# Design review: a minibinder for a Jannaschia histidine phosphatase

The starting design was an 88-residue helical minibinder that laid its second and third helices against a Jannaschia protein of the histidine phosphatase superfamily (Branch 1). All structures and binding effects here were computed, and none is an experimental finding.

Target sequence: MRLILLRHAKSSWDARDQDDFDRPLNKRGRNAAPKIGKWIAEHADPDTILVSSAARTRETWDLLGLSGTPSFRDDLYHADAVTIRRALPGAGCVLVIGHNPGIGIAAEAFAETPPDHPDFYRYPTAACTILDFDNGPDWRKGRVAGFAVPRDLDG

Starting design: MEEILELLDELEELLEDDPAREKYEEYIEYYRRQVRAFEENIDGEDSEDIAEELIESVKEFFQYAKETKHPIAEEIEELIEELEELLD

Modelled complex:
Amino acid sequence: MRLILLRHAKSSWDARDQDDFDRPLNKRGRNAAPKIGKWIAEHADPDTILVSSAARTRETWDLLGLSGTPSFRDDLYHADAVTIRRALPGAGCVLVIGHNPGIGIAAEAFAETPPDHPDFYRYPTAACTILDFDNGPDWRKGRVAGFAVPRDLDG
Amino acid sequence: MEEILELLDELEELLEDDPAREKYEEYIEYYRRQVRAFEENIDGEDSEDIAEELIESVKEFFQYAKETKHPIAEEIEELIEELEELLD
Repeated sequence: MRLILLRHAKSSWDARDQDDFDRPLNKRGRNAAPKIGKWIAEHADPDTILVSSAARTRETWDLLGLSGTPSFRDDLYHADAVTIRRALPGAGCVLVIGHNPGIGIAAEAFAETPPDHPDFYRYPTAACTILDFDNGPDWRKGRVAGFAVPRDLDG
Repeated sequence: MEEILELLDELEELLEDDPAREKYEEYIEYYRRQVRAFEENIDGEDSEDIAEELIESVKEFFQYAKETKHPIAEEIEELIEELEELLD
């Protein structure tokens, strides 16, 4: 099983009275999402795509440029790490697009050995971890196959 | 910094008997670690980026608590104010 844990790209705080669920990406986030999408495509071809139903996670998916049909999930909106794990299938290549702190904690909790990257524990916007499991997803059993933030991908 | 860690402890105490305690404790533990990472990097090259991401994450937590009408929202707002003062 391959698991890809992506935090949504940088969002906008411009609209003061906007509900958090409806908050969109900002310009930096819209520029970063295609870069992370290209990096993901170089490492994986997701067959299960689970996306929080919030505006910023949907917009991140749209801008990744990946093929496939996402499942937009209300239960992934601000989901904790346990909820994210429970949503996973037992096999295949799975992409999850979610929110901190749950998605960052999930990446840390799955990793057998954390990647040697200064941003892993911060898990900034558009941070992405790729994990491989011999069996279904289990805590501390994921081998980190890659970790990137948009700054790594500036070309 | 100790003021921010004390606010995080107070948030945890407010949740002691709360039915959503497990979820919010996970958030508080995450933020406690981020504050310590900021302290370790306060003079570092990335200190402003680390602080900006911490504040953004706490603002997302505030909006979530506010949308769910959780009374902790007022205390999270105080945490945001203290964090923003630190970076000024």

Helix 2 covered the target's His78, Pro101 and Ile105, while acidic helix 3 faced the target's Trp13 and a basic cluster of Arg7, Lys10, Arg23 and Arg56. Each mutant was made from, and compared with, the best binder so far, called the parent.

## 1. E26V+Y27L+E53P

Binder Glu26 had touched target Ile105, binder Tyr27 target His78 and Pro101, and binder Glu53 target Arg7, Lys10 and Pro124. The mutations greatly weakened predicted affinity and were dropped. No reliable pose emerged. Proline may have disrupted helix 3, though its effect was not isolated.

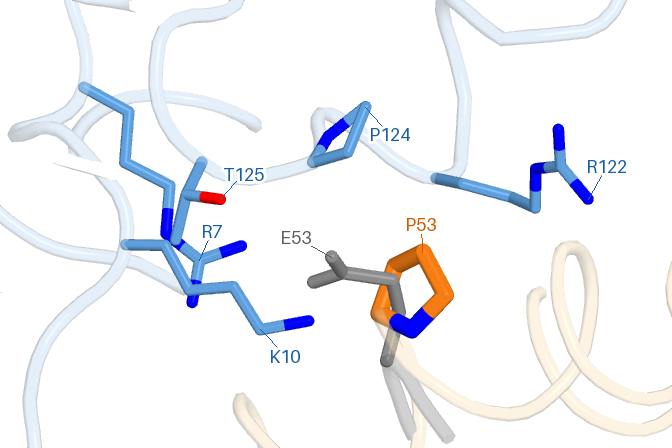
E53P, with the old side chain gray, the new one orange, and target residues including Arg7, Lys10 and Pro124 blue. The close-ups each come from a single predicted structure, whose polar contacts are dashed; the text follows the consensus of the predictions, so the two can differ.

## 2. E53Q+Q63R+E78K

Binder Glu53 had paired with target Arg7 and Lys10, binder Gln63 had rested on target Trp13 and Asp20, and binder Glu78 had no lasting contact. The computed verdict was favorable, making this the parent. Gln53 lost its salt bridges but stayed on target Pro124, Arg63 added a hydrogen bond to the target's Gln18 backbone, and Lys78 remained free. The added bond may have contributed.

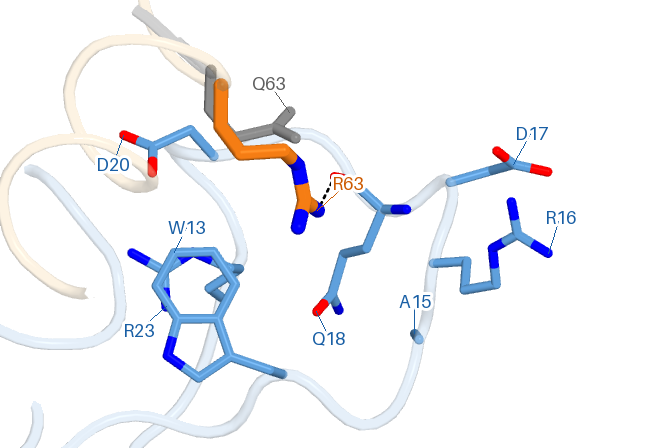
Q63R with target Trp13, Gln18, Asp20 and Arg23.

## 3. S57D

Binder Ser57, on helix 3, had only grazed target Asn100. Predicted binding was enhanced, and the mutation was kept. Asp57 formed a salt bridge with target Arg7, probably supplying the countercharge that E53Q had removed.

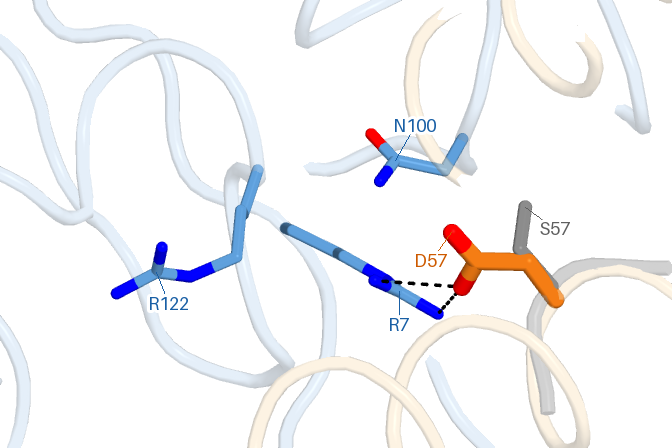
S57D with target Arg7, Asn100 and Arg122.

## 4. Y31R+R33Q+I50H

Binder Tyr31 had contacted target Pro101, binder Arg33 target Glu108 and Tyr121, and binder Ile50 target Arg122. Modelled affinity fell sharply, so the parent stood. The mutant could not be placed with confidence. Losing a salt-bridging charge and some nonpolar packing was a plausible cause.

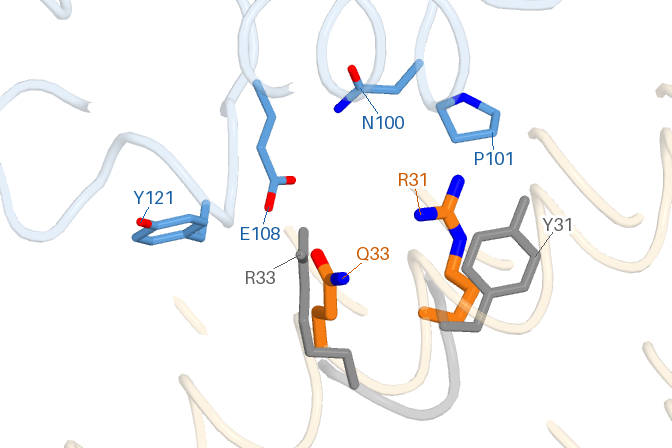
Y31R+R33Q with target Pro101, Glu108 and Tyr121.

## 5. Y30I+D57S

Binder Tyr30 had covered target Pro101 and Ile105 and hydrogen-bonded to target Asn100 and the Arg122 backbone. Binder Asp57 had paired with target Arg7. The predicted verdict was strongly unfavorable, and both mutations were discarded. The pose became uncertain. Earlier designs had docked with Ser57, which cast suspicion on the shorter, branched Ile30.

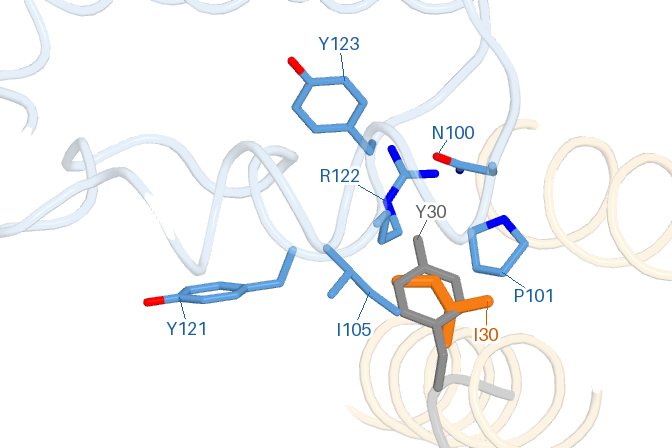
Y30I with target Asn100, Pro101, Ile105 and Arg122.

## 6. A37I+D49S

Binder Ala37 had no steady partner, while binder Asp49 had formed a salt bridge with target Arg151. This mutant showed enhanced predicted binding and became the parent. Ile37 merely brushed target Tyr121, as Ser49 did target Arg122, and binder Arg33 left Tyr121. These contacts did not explain the gain.

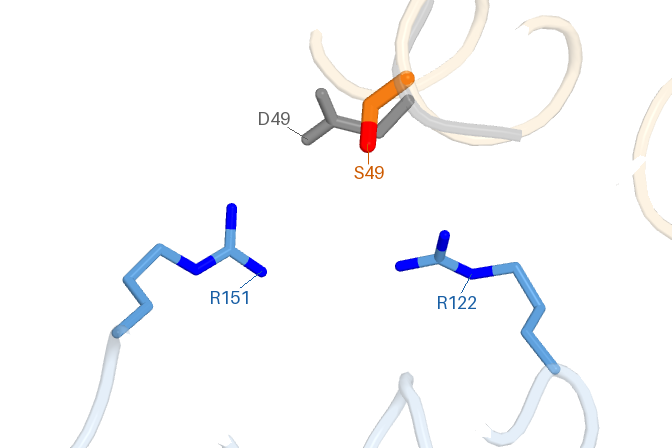
D49S with target Arg122 and Arg151.

## 7. E67K

Binder Glu67 had hydrogen-bonded to target Tyr77 and the backbone of Asp20 and Phe21, despite the negative charge nearby. Reversing its charge greatly weakened predicted affinity, and the parent stayed. Lys67 paired with target Asp19 but lost those hydrogen bonds, which apparently mattered more than charge matching.

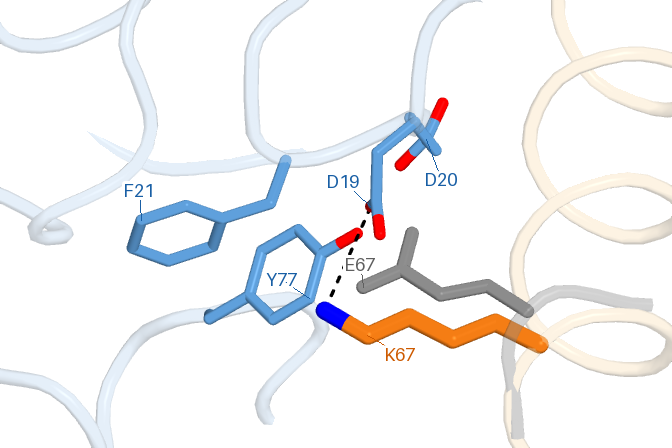
E67K with target Asp19, Asp20, Phe21 and Tyr77.

## 8. Y31F+I50V+E56P

Binder Tyr31, Ile50 and Glu56 had engaged target Pro101, Arg122 and Lys10, respectively. The computed verdict was strongly unfavorable, and the set was dropped. All those contacts disappeared, and Pro56 only skimmed target Trp13. Lost packing, the missing salt bridge and a mid-helix proline could each have contributed.

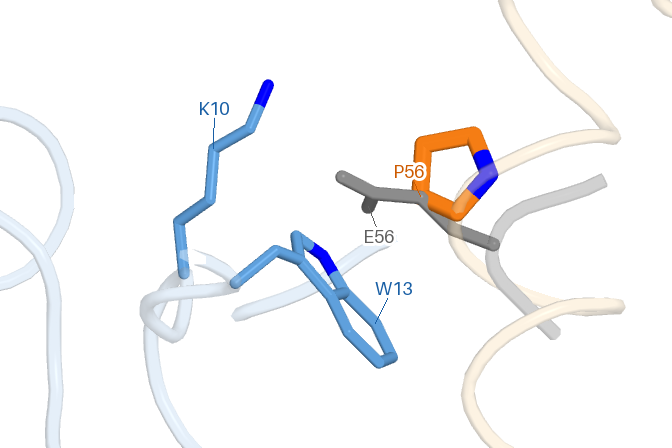
E56P with target Lys10 and Trp13.

## 9. Y30M+Q34V+E56D

Binder Tyr30 had lain on target Pro101 and Ile105 and, like binder Gln34, bonded to the target's Tyr121 backbone. Binder Glu56 had paired with target Lys10. Modelled binding was enhanced, and all three mutations were carried forward. Met30 sat on Pro101, Val34 met target Arg122, and Asp56 kept the salt bridge while adding a hydrogen bond to target Trp13. Binder Tyr27 shifted its hydrogen bond from the backbone of target His78 to the side chain. Together, these changes seemingly outweighed the lost backbone bonds.

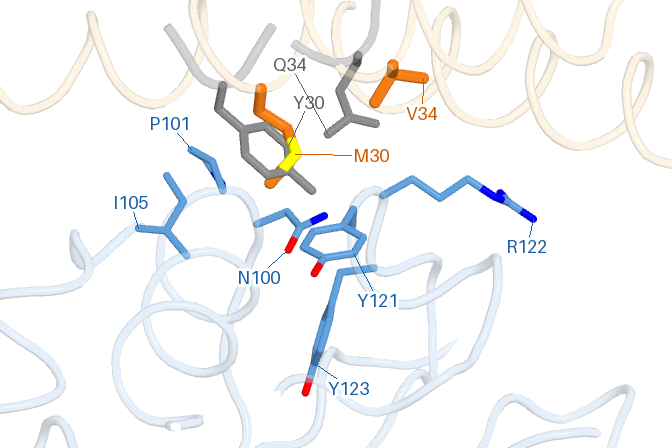
Y30M+Q34V with target Pro101, Ile105, Tyr121 and Arg122.

## 10. Y27E

Binder Tyr27 had hydrogen-bonded to target His78 and nestled against it and Pro101. The mutation severely weakened predicted affinity and was rejected. Glu27 retained only Pro101, suggesting that a carboxylate could not replace the phenol ring against His78.

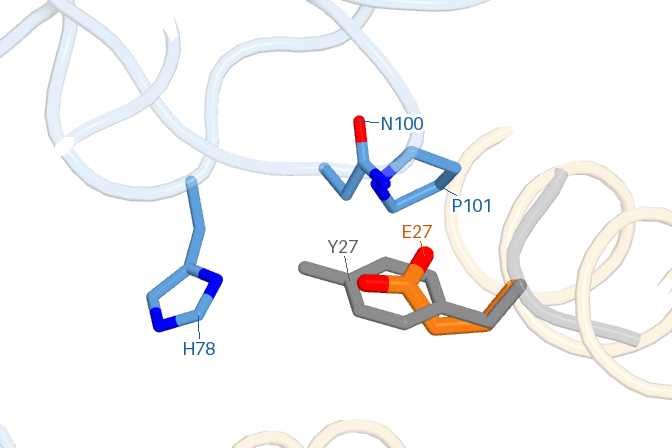
Y27E with target His78, Asn100 and Pro101.

## 11. E60N

Binder Glu60 had made salt bridges with target Arg7, Arg23 and Arg56 and a hydrogen bond with target His8. The modelled verdict was strongly unfavorable, so glutamate stayed. No dependable pose was found. A shorter, neutral amide probably could not satisfy this positive pocket.

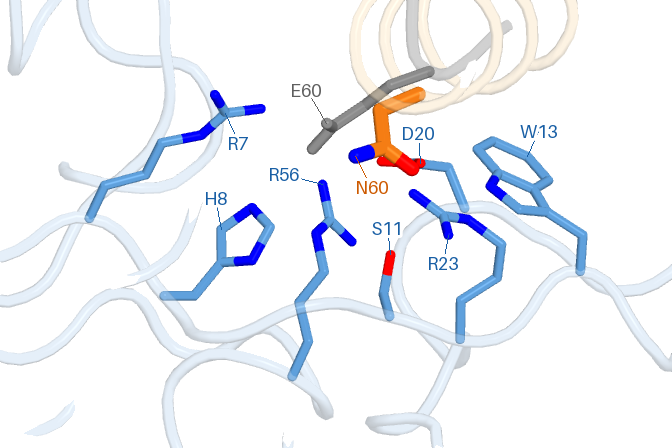
E60N, laid onto the parent's pose, with target Arg7, His8, Arg23 and Arg56.

## 12. L11V+Y27F+K69N

Binder Leu11, in helix 1, and Lys69, in a loop, had no persistent target contacts, whereas Tyr27 had held target His78 and Pro101. Predicted binding was greatly diminished, and the parent was retained. Phe27 lost His78 and scarcely reached Pro101. The missing hydroxyl was a likely cause, although the other mutations could have affected the fold.

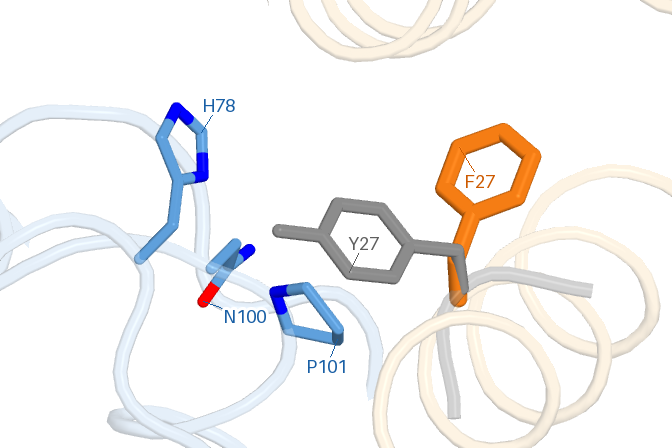
Y27F with target His78, Asn100 and Pro101.

## 13. K59R

Binder Lys59, on helix 3, had leaned on target Trp13. The mutation left predicted affinity about the same and was not adopted. Arg59 made the same contact, suggesting that either long, basic side chain suited the indole ring.

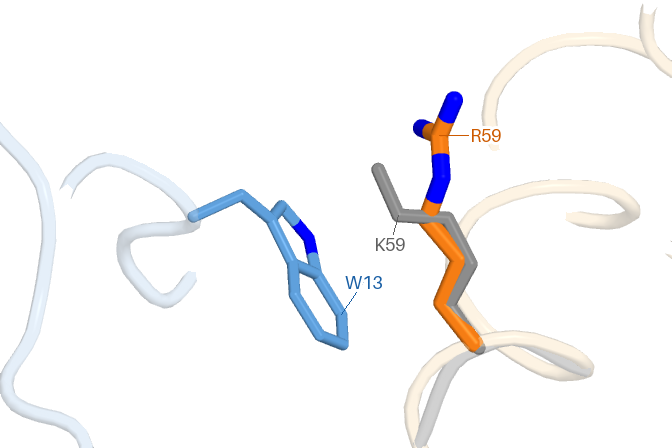
K59R with target Trp13.

## 14. I4V+Y27F

Binder Ile4, in helix 1, had no regular target partner, while Tyr27 had engaged target His78 and Pro101. The computed verdict was strongly unfavorable, and neither mutation was kept. Phe27 again lost His78. The same loss alongside a different mutation strengthened the case for the tyrosine hydroxyl.

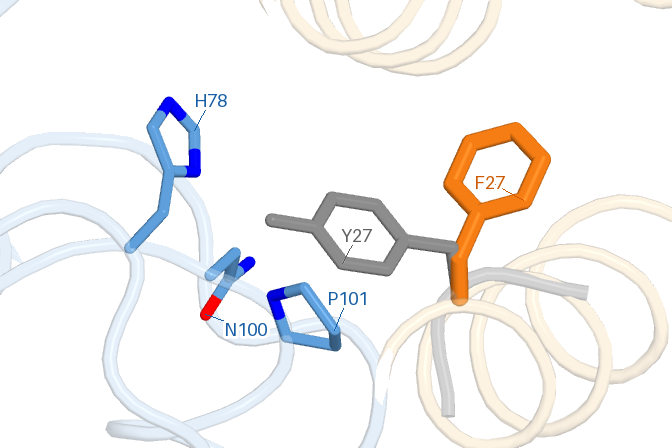
Y27F beside target His78, Asn100 and Pro101.

## 15. R33K+V58A

Binder Arg33 had paired with target Glu108, packed against target Tyr121 and bonded to its backbone. Binder Val58 had no stable target contact. Predicted binding was diminished, leaving the parent in place. Lys33 kept only the salt bridge. Lysine may have lacked arginine's reach, or Ala58 may have loosened the binder's own packing.

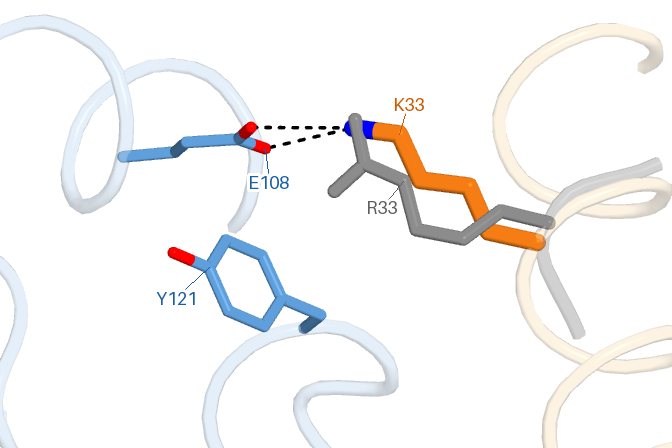
R33K with target Glu108 and Tyr121.

## 16. I50M+E60D

Binder Ile50 had rested on target Arg122, and binder Glu60 had filled the arginine pocket. The pair greatly weakened modelled affinity and was discarded. Met50 hardly met Arg122, and Asp60 kept target Arg7 and Arg23 but lost His8, Arg56 and His78. Aspartate was probably too short, though I50M may have shared the blame.

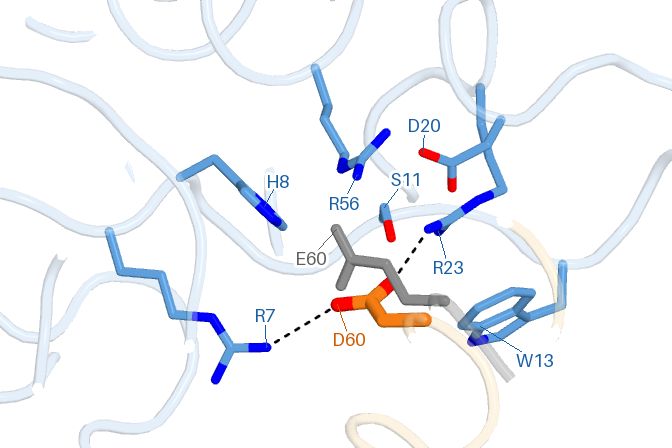
E60D with target Arg7, His8, Arg23 and Arg56.

## 17. V34I+D46K+S49T

Binder Val34 had touched target Arg122, as had binder Ser49 faintly, and binder Asp46 had paired with target Arg151 near Asp119. The predicted verdict was roughly neutral, and the parent remained. Ile34 and Thr49 behaved like their predecessors. Lys46 paired with Asp119 but approached Arg122, apparently trading one mix of attraction and repulsion for another.

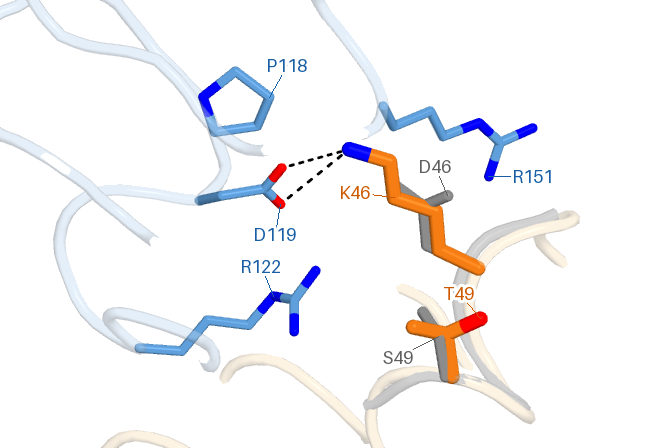
D46K+S49T with target Asp119, Arg122 and Arg151.

## The best design and what the predictions favored

Mutant 9 was best overall, with a confidently modelled interface and far better predicted binding than the start. It carried Y30M+Q34V+A37I+D49S+E53Q+E56D+S57D+Q63R+E78K.

Final design: MEEILELLDELEELLEDDPAREKYEEYIEMYRRVVRIFEENIDGEDSESIAEQLIDDVKEFFRYAKETKHPIAEEIEKLIEELEELLD

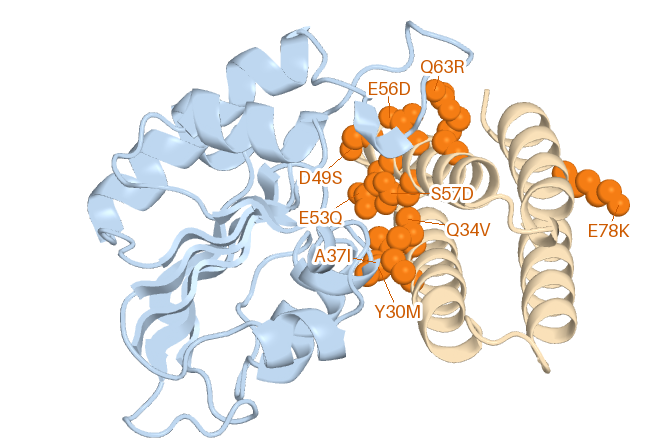
The final complex, with the target pale blue, the binder pale orange, and side chains that differ from the start as orange spheres.

On binder helix 3, the predictions favored well-placed acids: a full-length glutamate at 60 for the target's arginine pocket, aspartate at 57 for target Arg7, and glutamate at 67 for target Tyr77 and the backbone of Asp20 and Phe21. An acid at 56 suited target Lys10, and either lysine or arginine at 59 suited target Trp13.

On binder helix 2, they favored tyrosine at 27 for target His78 and, less certainly, arginine at 33 for target Glu108 and Tyr121. Nonpolar binder residues Met30, Val34 and Ile37, with Ile50 from helix 3, covered the target's Pro101, Tyr121 and Arg122, though none was tested alone.

The predictions argued against removing the hydroxyl at binder position 27, shortening or neutralizing the acid at 60, and reversing the charge at 67. Prolines in helix 3 and isoleucine at 30 also looked best avoided, on the evidence of combined mutations only.